Nanobody design against an Acinetobacter Lcl C-terminal domain-containing protein

The target is an Lcl C-terminal domain-containing protein from Acinetobacter, or possibly one domain of it: MKASYNALLITVMSTLLAHTTYAQTCNSQIKKVVPDTRYQIVEGSNGSEVKDIKTGLIWQRCSVGQMWANNQCYGTPQSYTWSEALQKTKALGNSYRLPNVKELQTLVEEACISPAINETIFPTTAINDYWSSSPKTSDNRYAWSVNFEEGTVNSDSIYYKTAKKFNVRAVRNSN

The starting binder is a nanobody, numbered sequentially along the chain: DVQLVESGGGLVQPGGSLRLSCAASESIFRNNAMAWYRQGPGEQRELVAVILSNGAAAYADSVKGRFTISRDNAKNMVYLLMSNLRPEDTAVYYCNRDDKTPWGQGTQVTVSS

Folding the sequences together gives this model.
């Protein structure tokens, strides 16, 4: 009983440390690139879509696989192969699509990590790779992704577009 | 008592209706958002509908206007009323507290002519 309770206390402390490791870390000495003021809620979206006023692009605030309700993203971001990601974003309708790598990079908040994104605007973004629609120019079996742990661009994170599953955020052009 | 029990599935023709039920333990249900997920053959489990403890609900675009999620907080029950069913709604349906263990066995819905 004494050893079990001490082991349980260590487990509880480890659980508390795990909760703190999910917190975004930002460098206050670096000016934010994508502050809240860069985004406008899209009228009629019930808060689920934002327009980036610099690019004119409209983004879903939740990752694909989540559901917007009560100003939050419910559910777990889903992972897809590259071809599934293209299909799933198209299936959303309303001219939604998979962003190209340059569009996806516009979401990166360089002042922050874990995740490297504006978490107020894009809550519960996975700390993982997100697919872009951009194939690798030198080898079209691969496609570019952005990893939102630190906002890095990757092309060798998949050797085959049919083998790796990454997260997805949908984008559309403004009308 | 940590259980989720789904029921109400079956075979139905296109355009038909079914009502799924989920009995949840109080520890899973109380003060939690509850959701319905589905998993088709060879597919990943996908979120279909969510209902918050205050009764606010949201739906996947593929089911909006056809499915209604509801809850009975006194009975720890969650329901999914499915109408105008299509073959693509064929799946095992699960209820859950935000994609967390434990999962129930699910209930099979098959829509075929």
């Amino acid at each position: 009983m004494k050893a079990s309770y001490n082991a349980l206390l260590i487990t509880v402390m480890s659980t508390l440390l795990a909760h703190t490791t999910y917190a975004q870390t930002c460098n206050s000495q670096i000016k934010k690139v994508v502050p809240d003021t860069r985004y406008q809620i899209v009228e009629g979206s019930n808060g689920s879509e934002v327009k980036d006023i610099k690019t004119g692009l409209i983004w879903q605030r939740c990752s694909v696989g989540q559901m917007w309700a009560n100003n939050q993203c419910y559910g777990t971001p889903q992972s897809y192969t590259w071809s599934e990601a293209l299909q799933k974003t198209k299936a959303l309708g309303n001219s939604y699509r998979l962003p190209n790598v340059k569009e996806l990079q516009t979401l990166v908040e360089e002042a922050c990590i874990s995740p490297a994104i504006n978490e107020t605007i894009f809550p519960t973004t996975a700390i993982n790779d997100y697919w872009s629609s951009s194939p690798k120019t030198s080898d079209n079996r691969y496609a570019w992704s952005v990893n939102f742990e630190e906002g890095t661009v990757n092309s060798d994170s998949i050797y085959y577009k049919t083998a790796k599953k990454f997260n997805v955020r949908a984008v559309r052009n403004s009308n | 008592d940590v259980q989720l029990v789904e029921s109400g599935g079956g075979l139905v023709q296109p355009g038909g209706s079914l009502r799924l039920s989920c009995a949840a333990s109080e520890s899973i249900f109380r003060n939690n958002a509850m959701a319905w997920y589905r998993q088709g053959p060879g597919e990943q489990r996908e979120l279909v509908a969510v209902i918050l403890s205050n009764g606010a609900a949201a739906y996947a675009d593929s089911v909006k206007g056809r499915f209604t999620i509801s809850r009975d907080n006194a009975k720890n029950m969650v329901y999914l009323l499915m109408s105008n069913l299509r073959p693509e709604d064929t799946a095992v349906y699960y209820c859950n507290r935000d994609d967390k263990t434990p999962w129930g066995q699910g209930t099979q819905v098959t829509v075929s002519s």

None of these binders has been made or tested, so every structure and every effect on binding is a prediction.

1. What happens when S53T in CDR2 is paired with D98N in CDR3? The starting nanobody is the first baseline, and it has no reliable placement on the target, so neither old residue has an identifiable partner. Predicted binding is reduced. The variant also fails to settle anywhere, leaving no contacts to show whether the added methyl group or the lost charge matters. Both mutations are dropped.

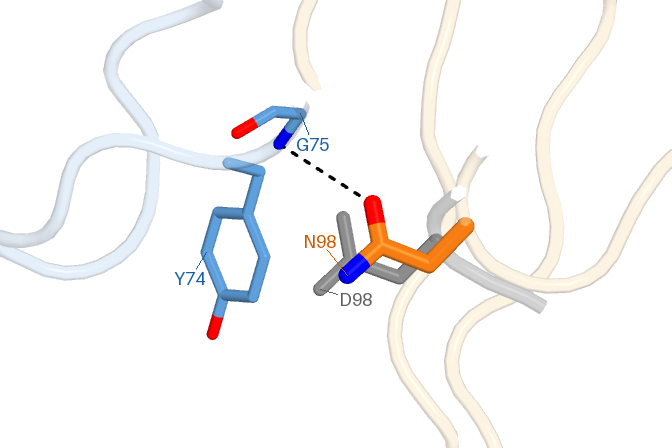
The binder's D98N is shown near target Y74 and G75, with the old side chain in gray, the new one in orange and target residues in blue. Dashes in these pictures mark polar contacts in a single prediction; the discussion ignores those that don't recur across predictions.

2. How does the nanobody fare with D98S and D99T, which replace two adjacent CDR3 aspartates with small hydroxyl side chains? Again, the baseline offers no dependable contacts for either. The pair underperforms in silico. Its placement is still uncertain, so the result has no structural explanation, and both aspartates stay.

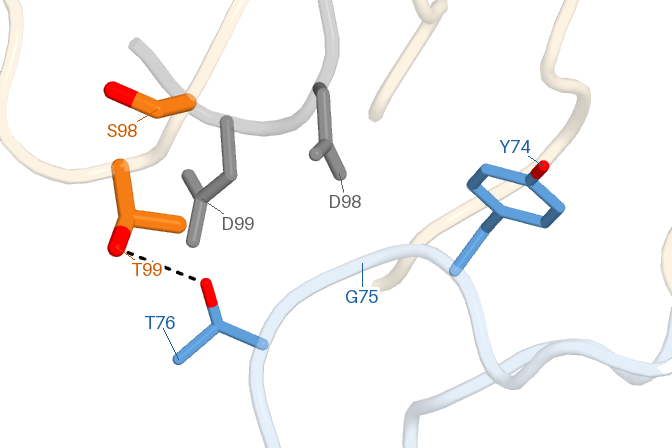
Binder mutations D98S and D99T appear with target Y74, G75 and T76.

3. What does L52F do in CDR2? With the baseline's position unresolved, the leucine cannot be assigned a partner. The modelled interaction gets stronger, and the nanobody now takes up a defined pose. Its F52 lies against target A69, N70, Q72 and Y74. A broad, rigid ring can cover several neighboring side chains at once, which probably gives the loop an anchor. L52F joins the baseline.

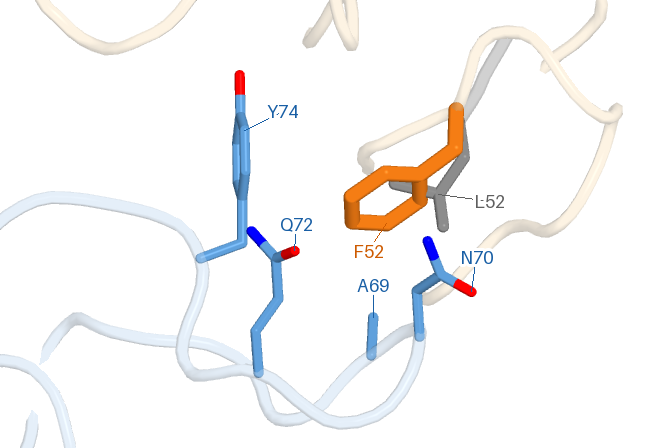
The binder's L52F is drawn with target A69, N70, Q72 and Y74.

4. What comes of combining A35P in CDR1 with A56I in CDR2? The binder's A35 rests against target Y74, while A56 makes no consistent contact. Predicted binding is improved. P35 keeps the contact with the tyrosine, and I56 now reaches target N70. Proline rings often sit well against aromatics, and isoleucine extends farther than alanine, so either mutation could be responsible. Both are carried forward.

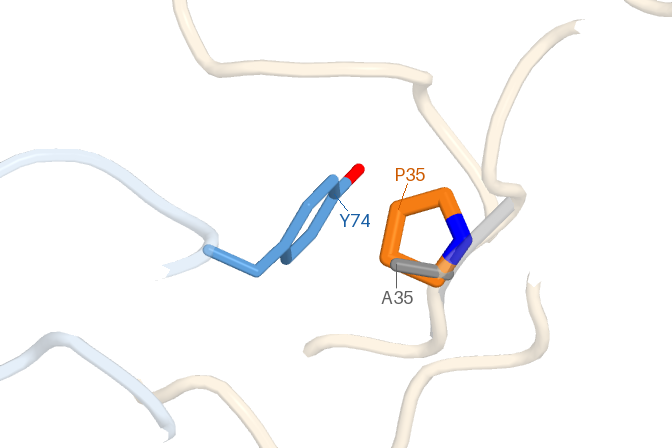
Binder mutation A35P is seen beside target Y74.

5. What is the effect of V50L, which adds one carbon to a CDR2 side chain? The valine is one of several binder residues gathered around target Y74. The modelled interaction gets much weaker, and the complex no longer has a trustworthy pose. Both residues are hydrophobic, so shape is the likely issue: the longer leucine may crowd the space that the tyrosine occupies. V50 stays.

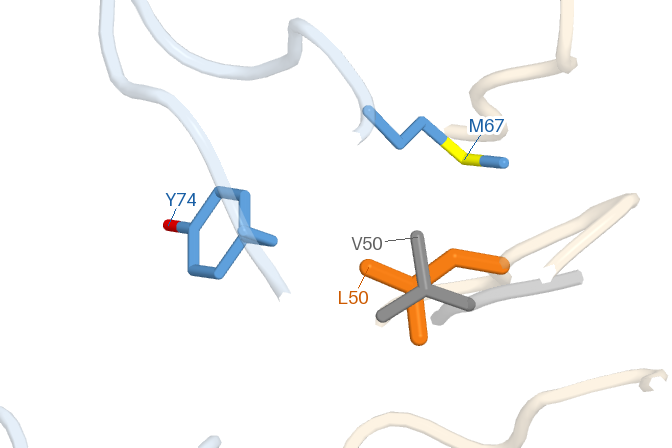
The binder's V50L is shown with target M67 and Y74.

6. How does N54Y in CDR2 affect the complex? In the baseline, the binder's asparagine forms a hydrogen bond with target N70. This variant underperforms in silico by a wide margin and cannot be placed with confidence. Tyrosine can form hydrogen bonds too, but its hydroxyl lies much farther from the backbone, so it probably cannot reproduce the bond and may not fit the loop. N54 is retained.

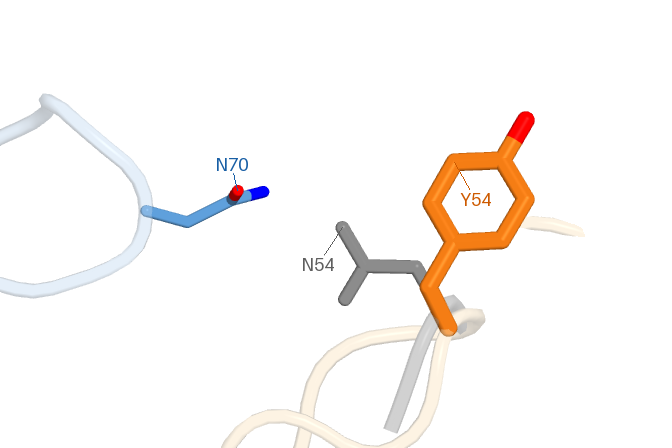
Binder mutation N54Y appears near target N70, with the variant overlaid on the baseline's pose.

7. What follows from I56Y, which puts a second aromatic ring near the binder's F52? The isoleucine it replaces leans on target N70. Predicted binding is reduced. Y56 touches both A69 and N70 of the target, but F52 loses its contacts with target Q72 and Y74. The new ring seems to gain its own contact at the expense of a more valuable neighbor, and the baseline keeps I56.

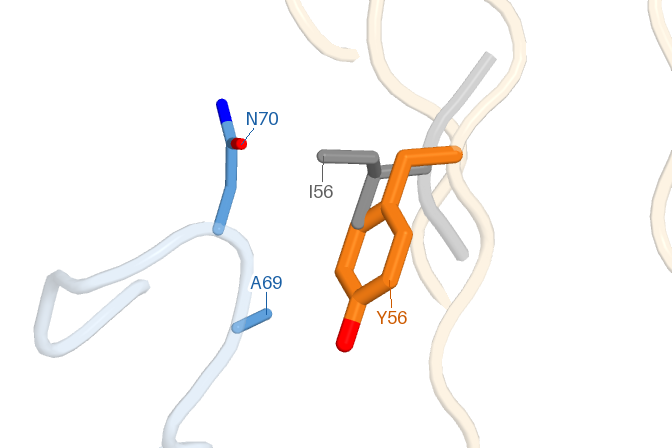
The binder's I56Y is drawn beside target A69 and N70.

8. What happens when D98M makes this CDR3 position nonpolar? The aspartate only brushes target Y74 and T76. The modelled interaction gets far weaker. The nanobody adopts a different pose, in which M98 merely grazes target N46. Light as its contacts are, a short polar residue here may help set the binder's orientation in a way that methionine cannot. D98 remains.

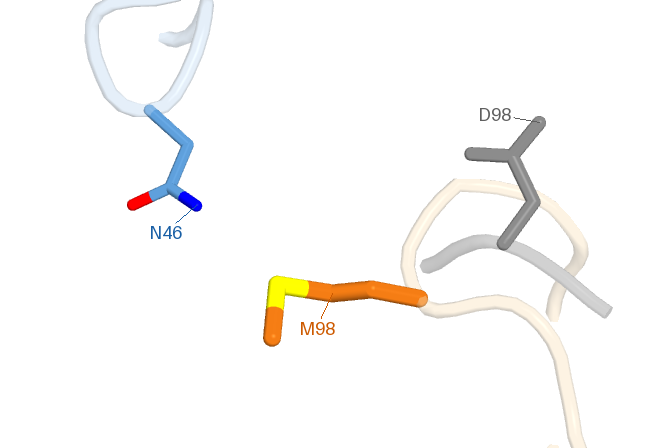
Binder mutation D98M is shown near target N46, with the old binder overlaid on the new pose.

9. How do A58K in CDR2 and D99L in CDR3 perform together? The binder's A58 sits against target M67, and D99 has no lasting contact with the target. Predicted binding is sharply reduced, and no convincing pose emerges. A long, charged lysine may be a poor substitute for a methyl group beside methionine, but the leucine could also disturb CDR3. The two effects cannot be separated, and neither mutation is kept.

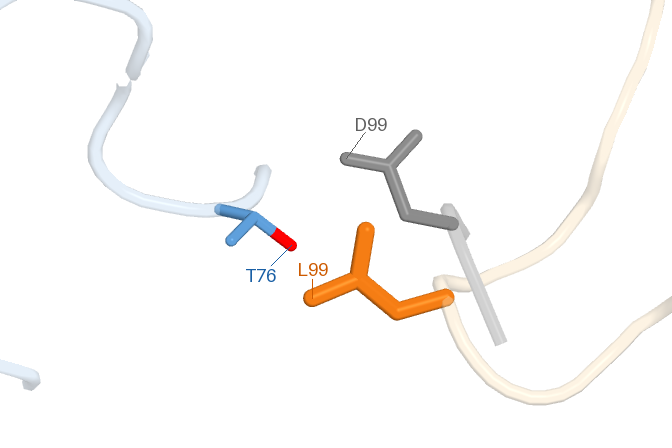
The binder's D99L appears near target T76, with the variant superimposed on the baseline's pose.

10. What does pairing F52H with A58L do to CDR2? The binder's F52 spans target A69, N70, Q72 and Y74, and A58 touches target M67. The pair underperforms heavily in silico, leaving the nanobody without a dependable position. Histidine is smaller and more polar than phenylalanine, while leucine needs more room than alanine. Both designs that enlarge residue 58 do badly, which suggests limited space, though each carries a second mutation. The baseline stands.

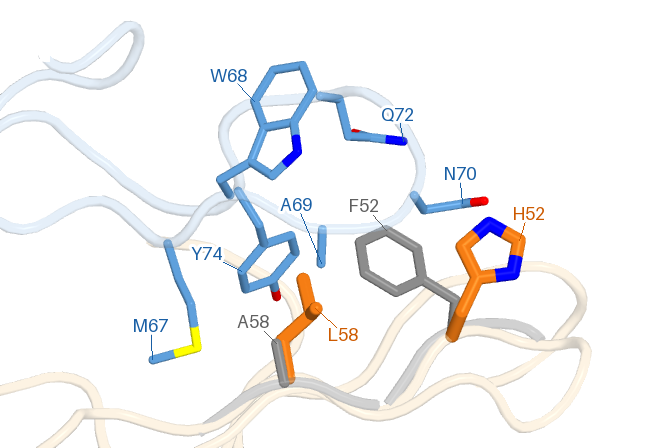
Binder mutations F52H and A58L are shown with target M67, W68, A69, N70, Q72 and Y74, with the variant overlaid on the baseline's pose.

11. What difference does one hydroxyl group make in A33S? This CDR1 alanine lies against target Y74. The modelled interaction gets weaker. S33 still touches the tyrosine, so a lost contact does not explain the result. One possibility is that the hydroxyl is partly buried without a good hydrogen-bonding partner. A33 is kept.

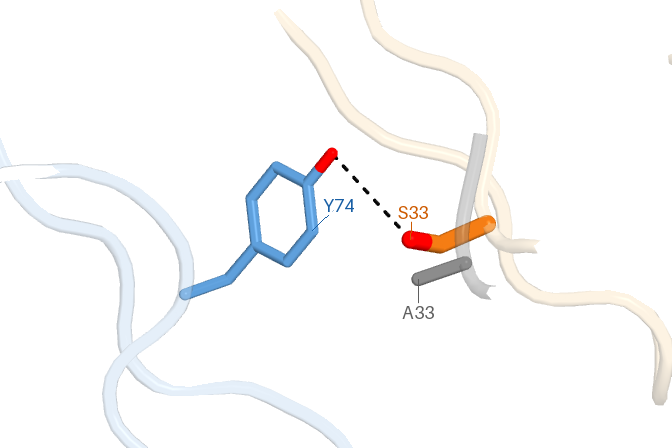
The binder's A33S is seen next to target Y74.

12. What results from F52T, which exchanges the binder's ring for a short, branched side chain? The phenylalanine covers target A69, N70, Q72 and Y74. Predicted binding is reduced. T52 reaches only N70 and Y74 of those four, and the binder's P35 and framework L47 also lose touch with target Y74. This suggests that the ring helps seat neighboring binder residues as well as making its own contacts. F52 stays.

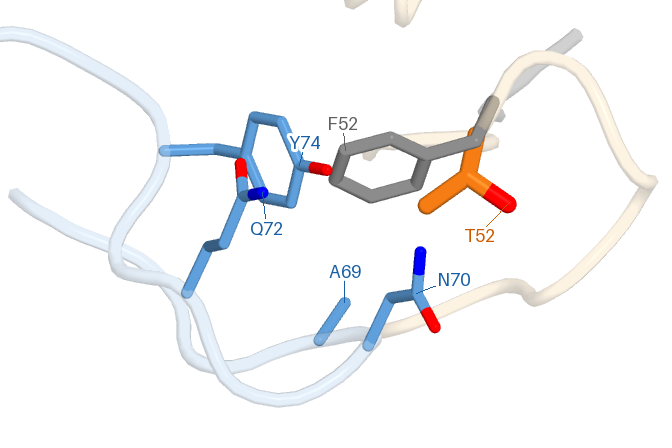
Binder mutation F52T is drawn with target A69, N70, Q72 and Y74.

13. How does the design respond to R97H and D99T in CDR3? The binder's R97 makes only glancing contact with target Y74, and D99 has no regular partner on the target. The modelled interaction becomes much weaker, with no reliable pose. Such sparse contacts do not account for the loss. The two charged residues may support the loop's shape, though their separate roles are unknown, and both are retained.

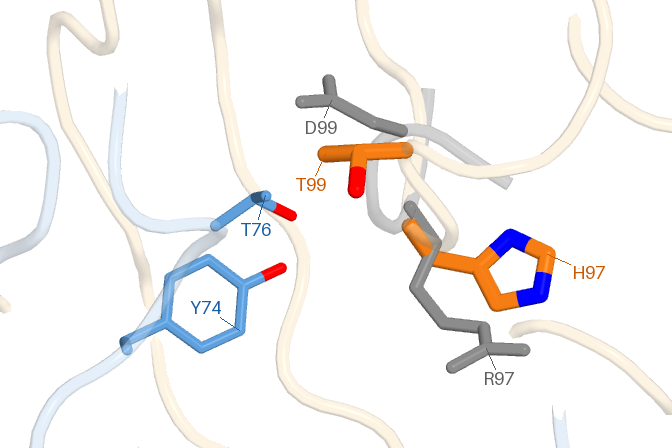
The binder's R97H and D99T appear with target Y74 and T76, with the variant superimposed on the baseline's pose.

14. What happens when F52L and I56V shrink two hydrophobic CDR2 side chains at once? The binder's F52 contacts target A69, N70, Q72 and Y74, while I56 meets target N70. This combination falls far short of the baseline in silico. L52 keeps only target N70 and Y74, V56 makes no steady contact, and the binder's L47 comes away from target Y74. Together the smaller residues probably leave too much of the patch uncovered, although neither can be blamed alone. Both mutations are discarded.

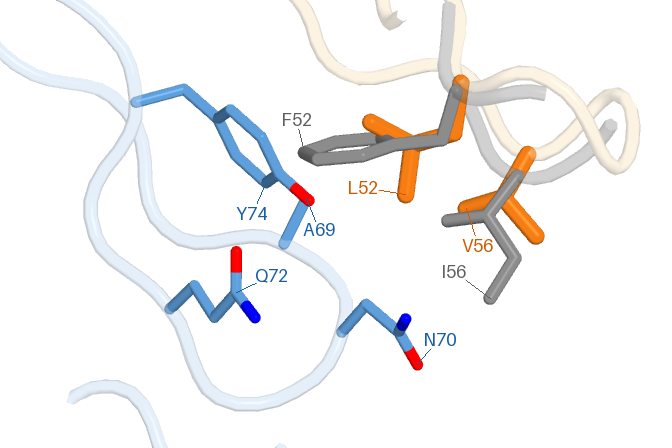
Binder mutations F52L and I56V are shown with target A69, N70, Q72 and Y74.

15. What does I56T do, keeping the branch in this binder side chain but making it shorter and more polar? The isoleucine rests on target N70. Predicted binding is reduced. T56 has no consistent contact, like alanine and valine before it. Since the larger tyrosine also underperforms, isoleucine seems to offer enough reach without disturbing the binder's F52. It stays in the baseline.

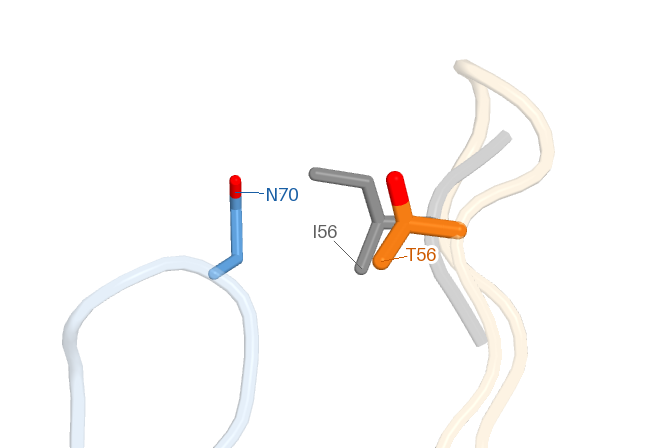
The binder's I56T is drawn near target N70.

16. How does A33L fare, with more hydrophobic bulk in CDR1? The binder's alanine presents just a methyl group to target Y74. The modelled interaction gets far weaker, and the nanobody's placement becomes uncertain. Leucine is probably too large for the gap. Taken with the serine result, this points to a site that prefers a very small, nonpolar side chain, and A33 remains.

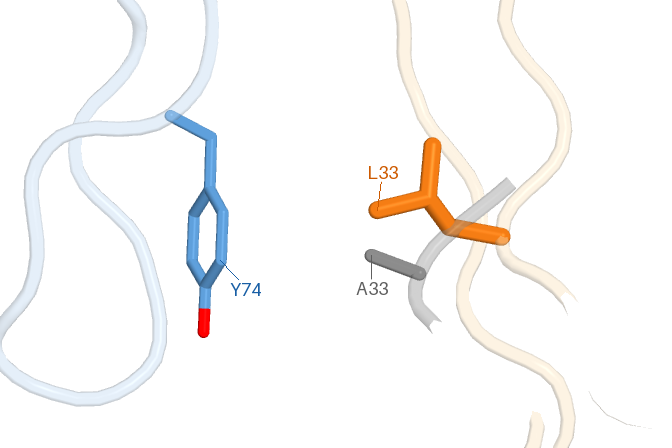
Binder mutation A33L is shown beside target Y74.

17. What is the effect of F52M, which is similar in bulk but flexible? The binder's ring lies across target A69, N70, Q72 and Y74. The variant underperforms in silico. M52 retains only the contact with target N70. As with threonine and leucine, the coverage narrows, suggesting that the flat aromatic shape matters beyond hydrophobicity alone. F52 is kept.

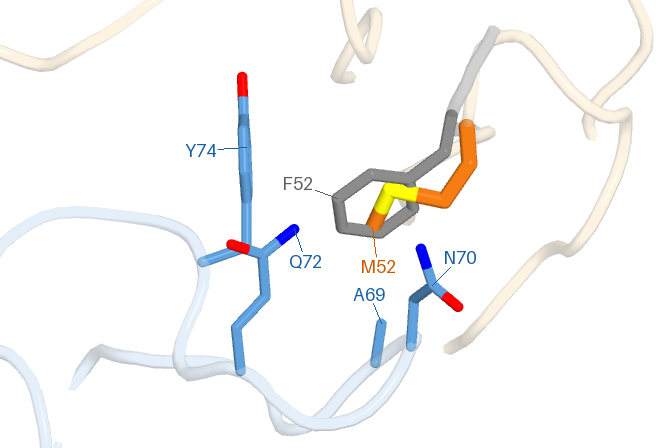
The binder's F52M appears with target A69, N70, Q72 and Y74.

18. What comes of Y59L in CDR2? This binder tyrosine only skims target M67. The variant outperforms the baseline in silico. L59 touches the same methionine just as lightly, so the contacts at this position do not explain the gain, which may be indirect. Y59L is carried forward.

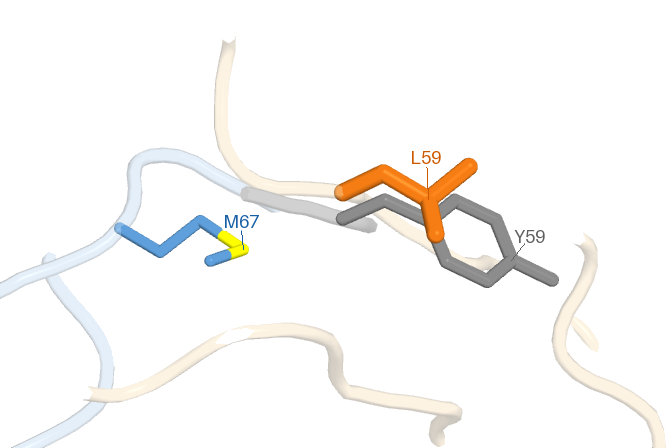
Binder mutation Y59L is seen near target M67.

The best design overall comes from step 18 and carries A35P, L52F, A56I and Y59L. Its predicted binding is greatly improved over the start, although confidence in the modelled interface is only moderate.

Its sequence is: DVQLVESGGGLVQPGGSLRLSCAASESIFRNNAMPWYRQGPGEQRELVAVIFSNGIAALADSVKGRFTISRDNAKNMVYLLMSNLRPEDTAVYYCNRDDKTPWGQGTQVTVSS

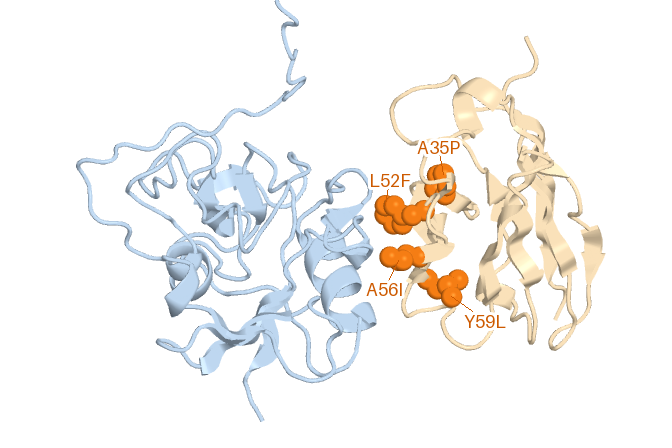
The whole final complex is shown with the target in pale blue, the binder in pale orange and the side chains that differ from the start as orange spheres.

The predictions favor a binder that fits closely around target Y74, which sits on a strand. Binder A33, P35, L47, V50 and F52 all press against it with nonpolar side chains. Position 52 does best with phenylalanine, which also covers target A69, N70 and Q72. Beside it, medium-sized I56 reaches the target's loop residue N70, and the binder's short, polar N54 appears worth keeping for the hydrogen bond seen earlier. Binder L47 and the small A58 meet target M67, and leucine is preferred to tyrosine at nearby position 59.

Polar contacts complete the modelled interface along a target loop. The binder's D98 hydrogen-bonds to the side chain and backbone of target T76. In the binder's framework, Q44 bonds to target Q78 and the backbone of target S79, while the backbone of R45 bonds to target Q78; neither framework position is varied in these steps.

The predictions argue against extra bulk at binder positions 33, 50 and 54, a hydroxyl at 33, losing the ring at 52, tyrosine or threonine at 56, and methionine at 98. Enlarging 58 or replacing the charged residues at 97 and 99 also looks unfavorable, though that evidence comes only from paired mutations.